The starting design is a 93-residue minibinder that sits against a HEPN domain-containing protein from Marinifilaceae. All structures and binding effects here are computed rather than measured, and may be mistaken.

Target sequence: MAKKKNKDSNYQFAIEIADGFYQSGLSIANHSHEDKSDRGYIWIPPGVVNFSFATELLLKATIFYDLKKKPWGHKLYDLYKSLSTETRLKIEEAYKLHKKENEAVESLPAYKIIIRVGEDNSDHSQETNVDEIKNLLEIHSESFENWRYIHEFGEEGYCYEFDFKAMDAFYKAIQDILRIFLKEEKMSFGMKRV

Starting design: GIKLRALIVMLKPDDDGDLELWIFVFKIEDGELRVVPIIINADNPDDEEFIVPSDDGDDKIRVIIRPDDDGKIKVKVKNDDGEEKTVTVKVDR

Predicted structure:
């Protein structure tokens, strides 16, 4: 059994698993939209964590198909930056289209969440133009880790943001590029079988 | 007194598609965590002030809403002891 074929099927499997985390994140965020109680906030951290991990899995798969190398790390922006320039340009183009489409849809449950905790009185909020993927990912790069432990307080406050609408557009943009890569692999695989 | 623990702010559409800003104020009162939601219109925000009194009425938390001309909403939350937390939200669809 060839190790390169095993790695290909691992990332095809990762793409399927990412869909599970992505759909779970959306379903959880919908609970936040529907919950009108004083506990409506409790759905946000698990929604963010599932969504962020789904995005990480897709970025890792994209790195593998783009560059044929093993992806490393959890920071979304670092993963994105490791892609080829050609692949990043394709993702950026797809992101702009999906972001425009998502702006016309009222069905996404939460647009932006900001958590402010700690003893520090300073405003650490970020005012970021998420039309650019660089800015989107700089804010969201560590969401998988940060949002699991939001209950841990120190003397220094923190401020975490998550923009579901923009991150959904980014996720869909990655999906579009992955579909292209997977179609190309099927053509290459078919030729090999001759 | 009332200790100000945390602030969560959330933009989400209402049933009509208008944007709301939900402000969850986390306070410690008598050793217990309490969460009070405050909801404002994010599409047409006004200067507003909300008072969240303690159960016994001796203390309060003040929530101050200050929109600007750049589509941002500043939310400041203060208790009577000078603790405060501030969040600035850019409102975009």
């Amino acid at each position: 059994m060839a190790k390169k074929k095993n790695k290909d099927s691992n990332y095809q499997f990762a793409i399927e698993i990412a869909d599970g985390f992505y759909q779970s994140g959306l379903s959880i965020a919908n609970h936040s939209h529907e919950d009108k109680s004083d506990r409506g906030y409790i759905w946000i951290p698990p929604g963010v964590v599932n969504f962020s991990f789904a995005t990480e899995l897709l970025l890792k798969a994209t790195i593998f198909y783009d560059l044929k190398k093993k992806p490393w790390g959890h920071k979304l922006y670092d993963l994105y930056k490791s892609l080829s320039t050609e692949t990043r340009l394709k993702i950026e183009e797809a992101y702009k289209l999906h972001k425009k489409e998502n702006e016309a849809v009222e069905s996404l449950p939460a647009y932006k969440i900001i958590i402010r905790v700690g003893e520090d009185n300073s405003d650490h909020s970020q005012e970021t133009n998420v039309d650019e993927i660089k800015n989107l990912l700089e804010i969201h790069s560590e969401s998988f880790e940060n949002w699991r432990y939001i209950h841990e307080f120190g003397e220094e406050g923190y401020c975490y943001e998550f923009d579901f609408k923009a991150m959904d557009a980014f996720y869909k943009a990655i999906q579009d590029i992955l579909r292209i890569f997977l179609k190309e692999e099927k053509m290459s695989f078919g030729m090999k079988r001759v | 007194g009332i200790k100000l623990r945390a602030l969560i702010v959330m933009l989400k559409p209402d049933d009509d598609g208008d944007l709301e800003l939900w402000i969850f104020v986390f306070k410690i009162e008598d050793g217990e965590l309490r969460v009070v939601p405050i909801i404002i219109n994010a599409d047409n925000p006004d200067d507003e002030e909300f008072i969240v009194p303690s159960d016994d009425g001796d203390d309060k938390i003040r929530v101050i809403i200050r929109p600007d001309d750049d589509g941002k909403i500043k939310v400041k939350v203060k208790n009577d002891d000078g603790e405060e937390k501030t969040v600035t939200v850019k409102v975009d669809r």

The binder's first strand pairs with a target strand, with backbone hydrogen bonds running from Leu7, Val9 and Leu11 to the target stretch between Tyr111 and Arg116. Its second and third strands cover the target helix around Tyr41, and its seventh runs past target Ile114 and the loop that follows. Substitutions are always in the binder, and each mutant is compared with its parent, the best design so far.

## Mutant 1

Predicted affinity after Arg5 to Lys and Phe24 to Trp stands level with the parent's. Lys5, on the first strand, gives up arginine's contact with target Phe153. Trp24, on the second, still covers target Gly40 and Tyr41 but leaves Asp38. Neither substitution is kept.

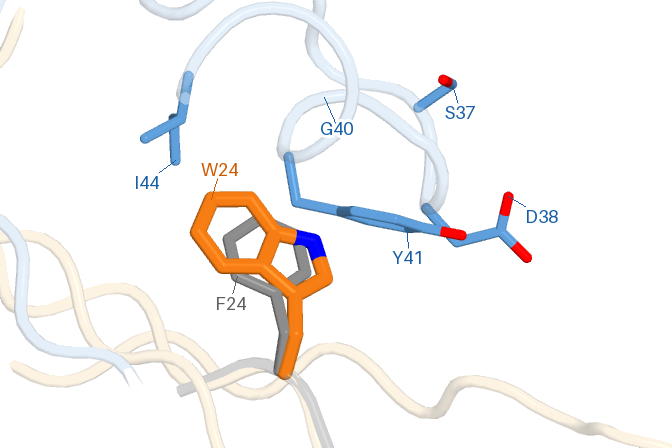
Phe24 to Trp near target Gly40 and Tyr41, with the old side chain gray, the new one orange and target residues blue. The close-ups each come from a single predicted structure, whose polar contacts are dashed; only those that persist from model to model count as bonds in the text.

## Mutant 2

Following Leu11 to Ile, Phe26 to Leu and Thr86 to Val, the modelled complex shows essentially unchanged binding. Ile11 preserves the strand pairing and adds packing against target Tyr111. Positions 26 and 86 keep their target partners, Tyr41 and Asp123. The parent stays.

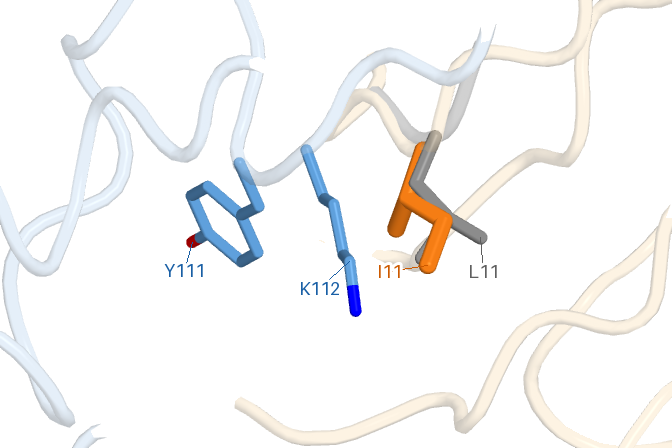
Leu11 to Ile beside target Tyr111 and Lys112.

## Mutant 3

The predicted effect of Lys12 to Ala is improved target engagement. This first-strand lysine hydrogen-bonds to the backbone of target Ser32 and His33, but brings its positive charge close to target Lys36. Alanine still touches His33, and binder Met10 and Trp22 now do too. Less repulsion and closer packing probably outweigh the lost hydrogen bonds. Ala12 carries forward.

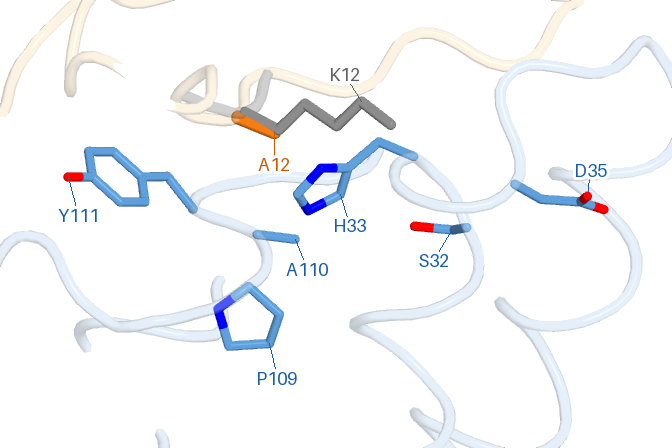
Lys12 to Ala near target Ser32 and His33.

## Mutant 4

Computed affinity after Arg5 to Glu, Phe24 to Trp and Glu84 to Arg stands above the parent's. Glu5 trades contact with target Phe153 for a backbone hydrogen bond to Gly118, extending the strand pairing. The larger ring of Trp24 reaches target Ile44, and Arg84, on the seventh strand, forms a salt bridge with target Asp123. This mutant cannot separate their contributions, and all three carry forward.

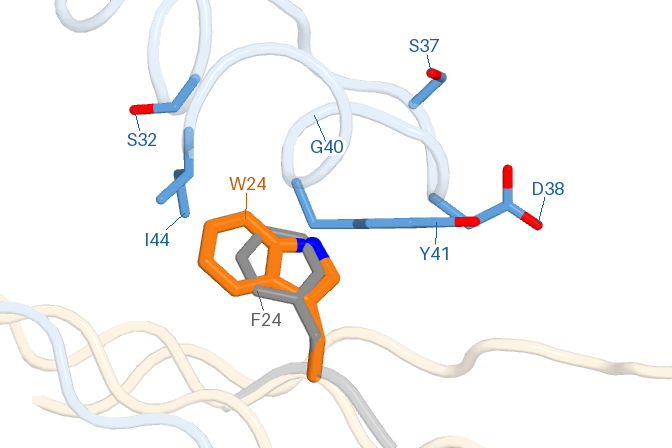
Phe24 to Trp among target Gly40, Tyr41 and Ile44.

## Mutant 5

Following Leu4 to Glu and Trp24 to Tyr, predicted binding is impaired. Tyr24 retains target Gly40 and Tyr41 but loses Ile44, while position 4 only grazes the target before and after. Either the more polar ring or the new charge on the first strand could be responsible. Both are dropped.

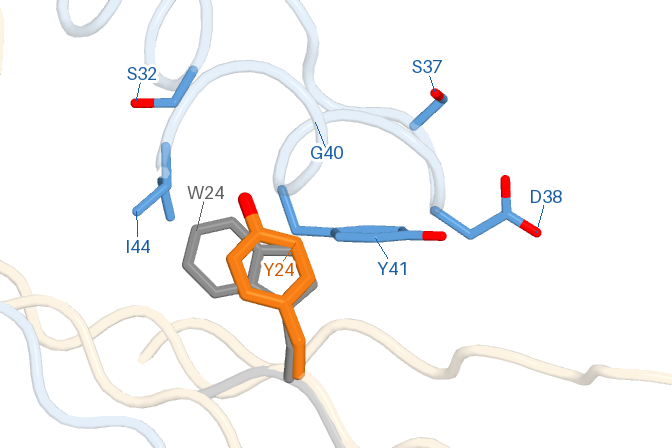
Trp24 to Tyr among target Gly40, Tyr41 and Ile44.

## Mutant 6

Together, Lys3 to Glu, Glu83 to Arg and Val89 to Gly sharply reduce modelled engagement. Neither new charge finds a lasting partner, although the repulsion between Glu83 and target Glu119 is gone. Binder Leu7 and Val9 lose their backbone bonds to target Arg116 and Ile114. Glycine, a poor strand former, may loosen the seventh strand and disturb this pairing. The parent stays.

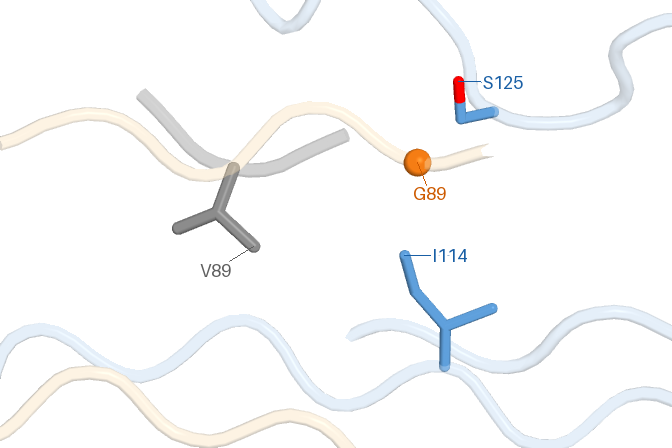
Val89 to Gly near target Ile114 and Ser125, with the parent overlaid on the new pose.

## Mutant 7

Expected affinity after Val35 to Ala is about level with the parent's. The smaller side chain still meets target Tyr41 from the third strand, suggesting that valine's extra bulk contributes little. Val35 remains.

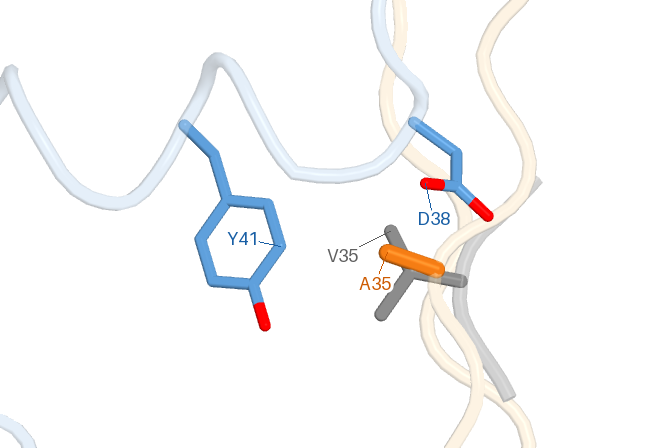
Val35 to Ala beside target Asp38 and Tyr41.

## Mutant 8

Following Ala6 to Gly, Val89 to Ala and Arg93 to Val, the complex shows severely impaired binding in the prediction. Gly6 has no side chain to rest on target Val117, and the terminal residue loses its backbone hydrogen bond to target Lys165. Ala89 does contact target Ile114, but binder Lys85 lets go of target Arg116 and Gly118. Any of the substitutions may contribute, and none is kept.

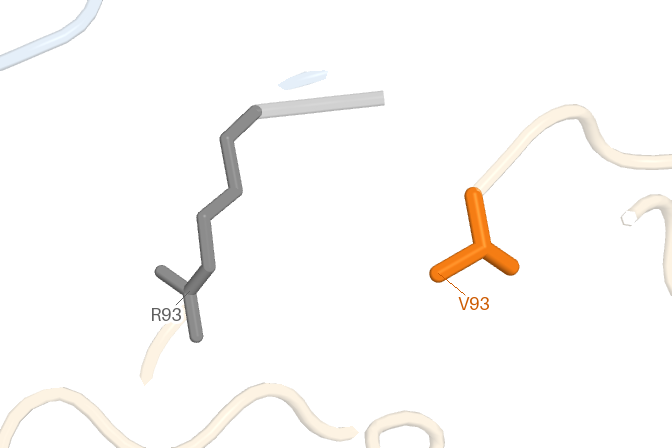
Arg93 to Val, with the parent overlaid on the new pose and no target residue near enough to draw.

## Mutant 9

Reverting Trp24 to Phe leaves computed engagement comparable to the parent's. Phenylalanine covers target Gly40 and Tyr41 without reaching Ile44. That contact thus looks dispensable, which points to position 5 or 84 for the gain in mutant 4. The parent keeps Trp24.

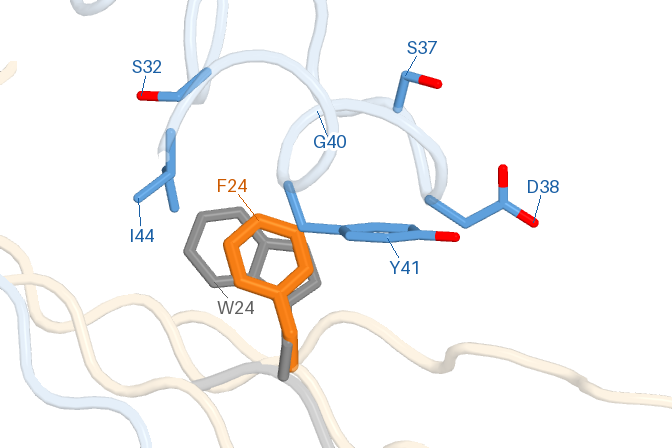
Trp24 to Phe among target Gly40, Tyr41 and Ile44.

## Mutant 10

Predicted affinity after Arg93 to Met falls below the parent's. The terminal residue loses its hydrogen bond to target Lys165, and binder Lys90 loses its own to target Lys112. Both bonds use the binder's backbone, so arginine may act indirectly by positioning the tail. Arg93 stays.

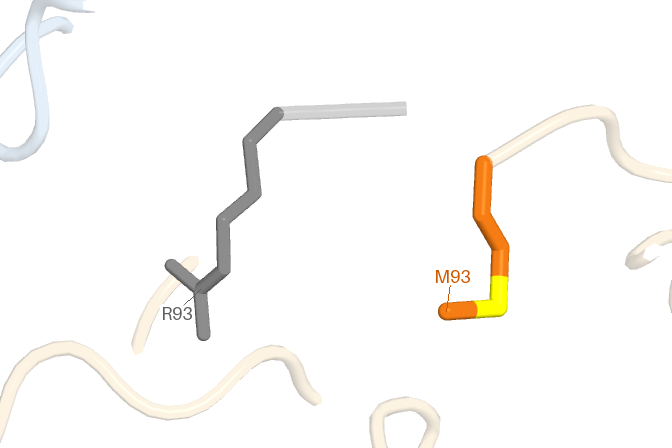
Arg93 to Met, with the parent overlaid on the new pose and no target residue within drawing range.

## Mutant 11

Following Trp22 to Asp and Val89 to Ile, the modelled complex shows improved binding. On the second strand, Asp22 exchanges packing against target His33 for a salt bridge with Lys36, which binder Glu20 also joins. Ile89 settles against target Lys112 and Ile114, which valine only brushes. Charge pairing and fuller packing are both plausible causes, and both substitutions carry forward.

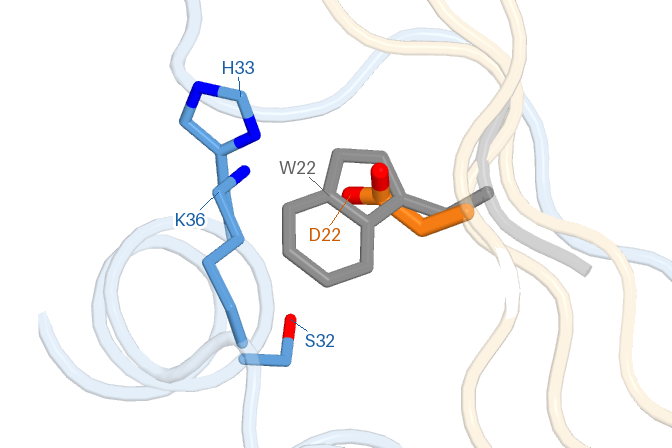
Trp22 to Asp near target His33 and Lys36.

## Mutant 12

The expected effect of Ile89 to Tyr is greatly reduced engagement. Tyrosine keeps target Lys112 but loses Ile114, and binder residues 5 to 7 lose their hold on target Arg116 to Gly118. The ring seems too large for this site, prying apart the nearby strand pairing. Ile89 stays.

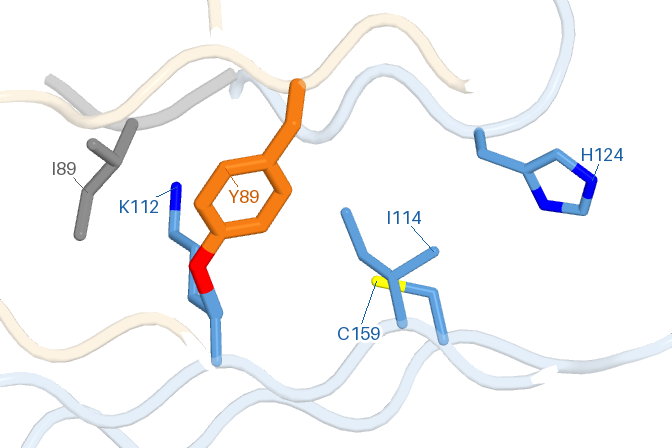
Ile89 to Tyr near target Lys112 and Ile114, with the parent overlaid on the new pose.

## Mutant 13

Computed affinity after Asp22 to Glu, Ile39 to Phe and Arg93 to Tyr stands far below the parent's. Glu22 and Phe39 both stay with target Lys36, and Glu22 adds a hydrogen bond to target His33. Tyr93 leaves target Lys165 for Tyr111, while binder Met10 and Trp24 shed some packing. Losing Arg93 probably contributes, given mutant 10, but the contacts do not explain the size of the drop. The parent stays.

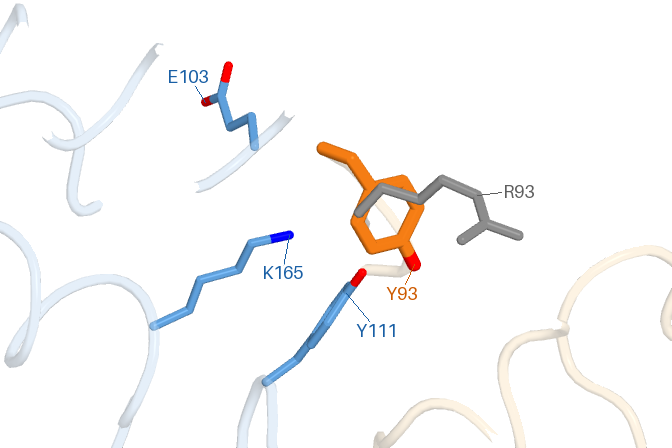
Arg93 to Tyr near target Glu103, Tyr111 and Lys165.

## Mutant 14

Following Pro13 to His and Thr86 to Lys, predicted binding is badly impaired. His13 lies against target Glu106 instead of Tyr111, and position 86 loses its backbone bond to target Arg116. Binder Leu7 switches its backbone partner from target Arg116 to Ile115, and Glu5 releases target Gly118, suggesting that the paired strands slip out of register. Both substitutions are dropped.

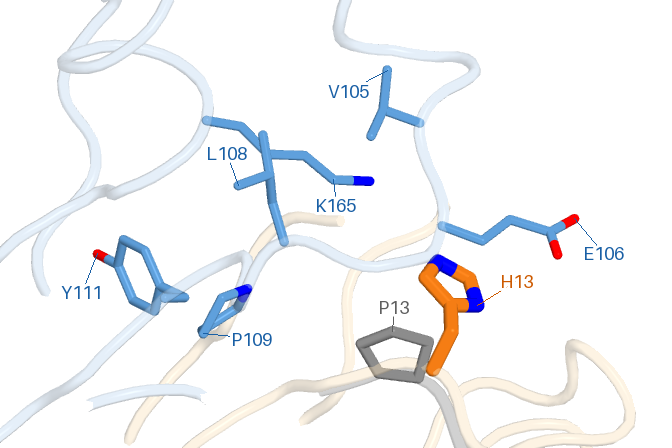
Pro13 to His near target Glu106 and Tyr111.

## Mutant 15

With Phe26 to Leu and Lys72 to Arg, modelled engagement is comparable to the parent's. Leucine again maintains contact with target Tyr41. Arg72, on the sixth strand, gains a salt bridge to target Glu127 while Asp22 loses its bridge to target Lys36, so the changes may cancel. Neither substitution is kept.

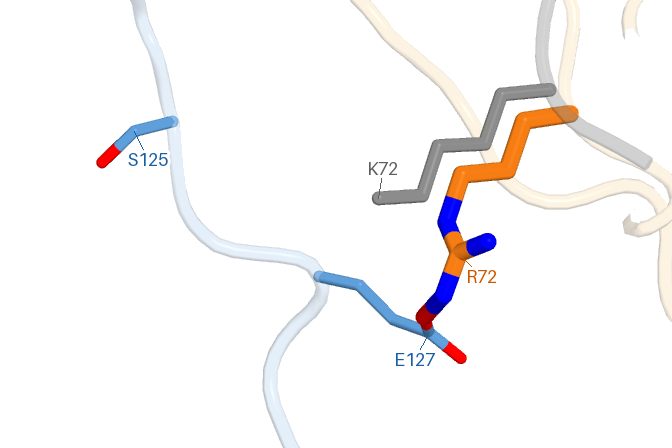
Lys72 to Arg near target Ser125 and Glu127.

## Mutant 16

Expected affinity after Ala12 to Leu, Asp22 to Glu and Glu83 to Pro is below the parent's. Leu12 presses against target His33 and Ala110, and Pro83 against target Glu119. However, Glu22 makes no lasting contact, and binder Ile8 and Met10 lose packing. Leucine may crowd the first strand, or proline may distort the seventh. The parent stays.

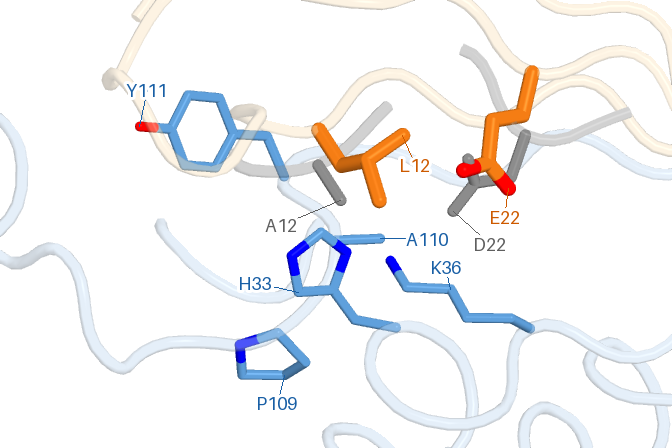
Ala12 to Leu and Asp22 to Glu near target His33, Lys36 and Ala110.

## The best design and what the target favors

Mutant 11 is the best design overall, with a confidently modelled interface and far better predicted binding than the start. It carries Arg5 to Glu, Lys12 to Ala, Trp22 to Asp, Phe24 to Trp, Glu84 to Arg and Val89 to Ile.

Final design: GIKLEALIVMLAPDDDGDLELDIWVFKIEDGELRVVPIIINADNPDDEEFIVPSDDGDDKIRVIIRPDDDGKIKVKVKNDDGERKTVTIKVDR

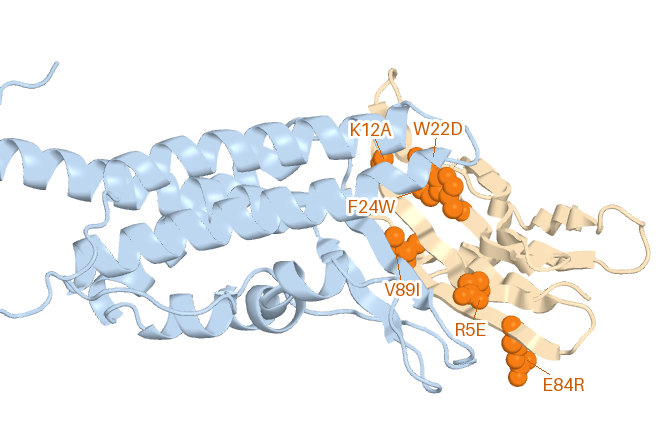
The final complex, with the target pale blue, the binder pale orange and side chains that differ from the start as orange spheres.

The predictions favor an intact backbone pairing between binder residues 5 to 11 and target Tyr111 to Gly118, supported by hydrophobic Ile8 and Met10. Over target Gly40 and Tyr41, they accept Trp or Phe at binder position 24, and tolerate smaller nonpolar residues at 26 and 35. Near target Lys36, they prefer a small, uncharged residue at binder position 12. At 89 they favor a branched aliphatic side chain that reaches target Ile114, and at 93, arginine. Binder Glu5, Asp22 and Arg84 also belong to favored combinations, though none is tested alone.

The changes to avoid, on these predictions, are lysine at 12, tyrosine at 89 and replacement of Arg93. Glycine in the interface strands and changes at Pro13 or Thr86 that shift the pairing also look risky, though that evidence comes only from combined substitutions.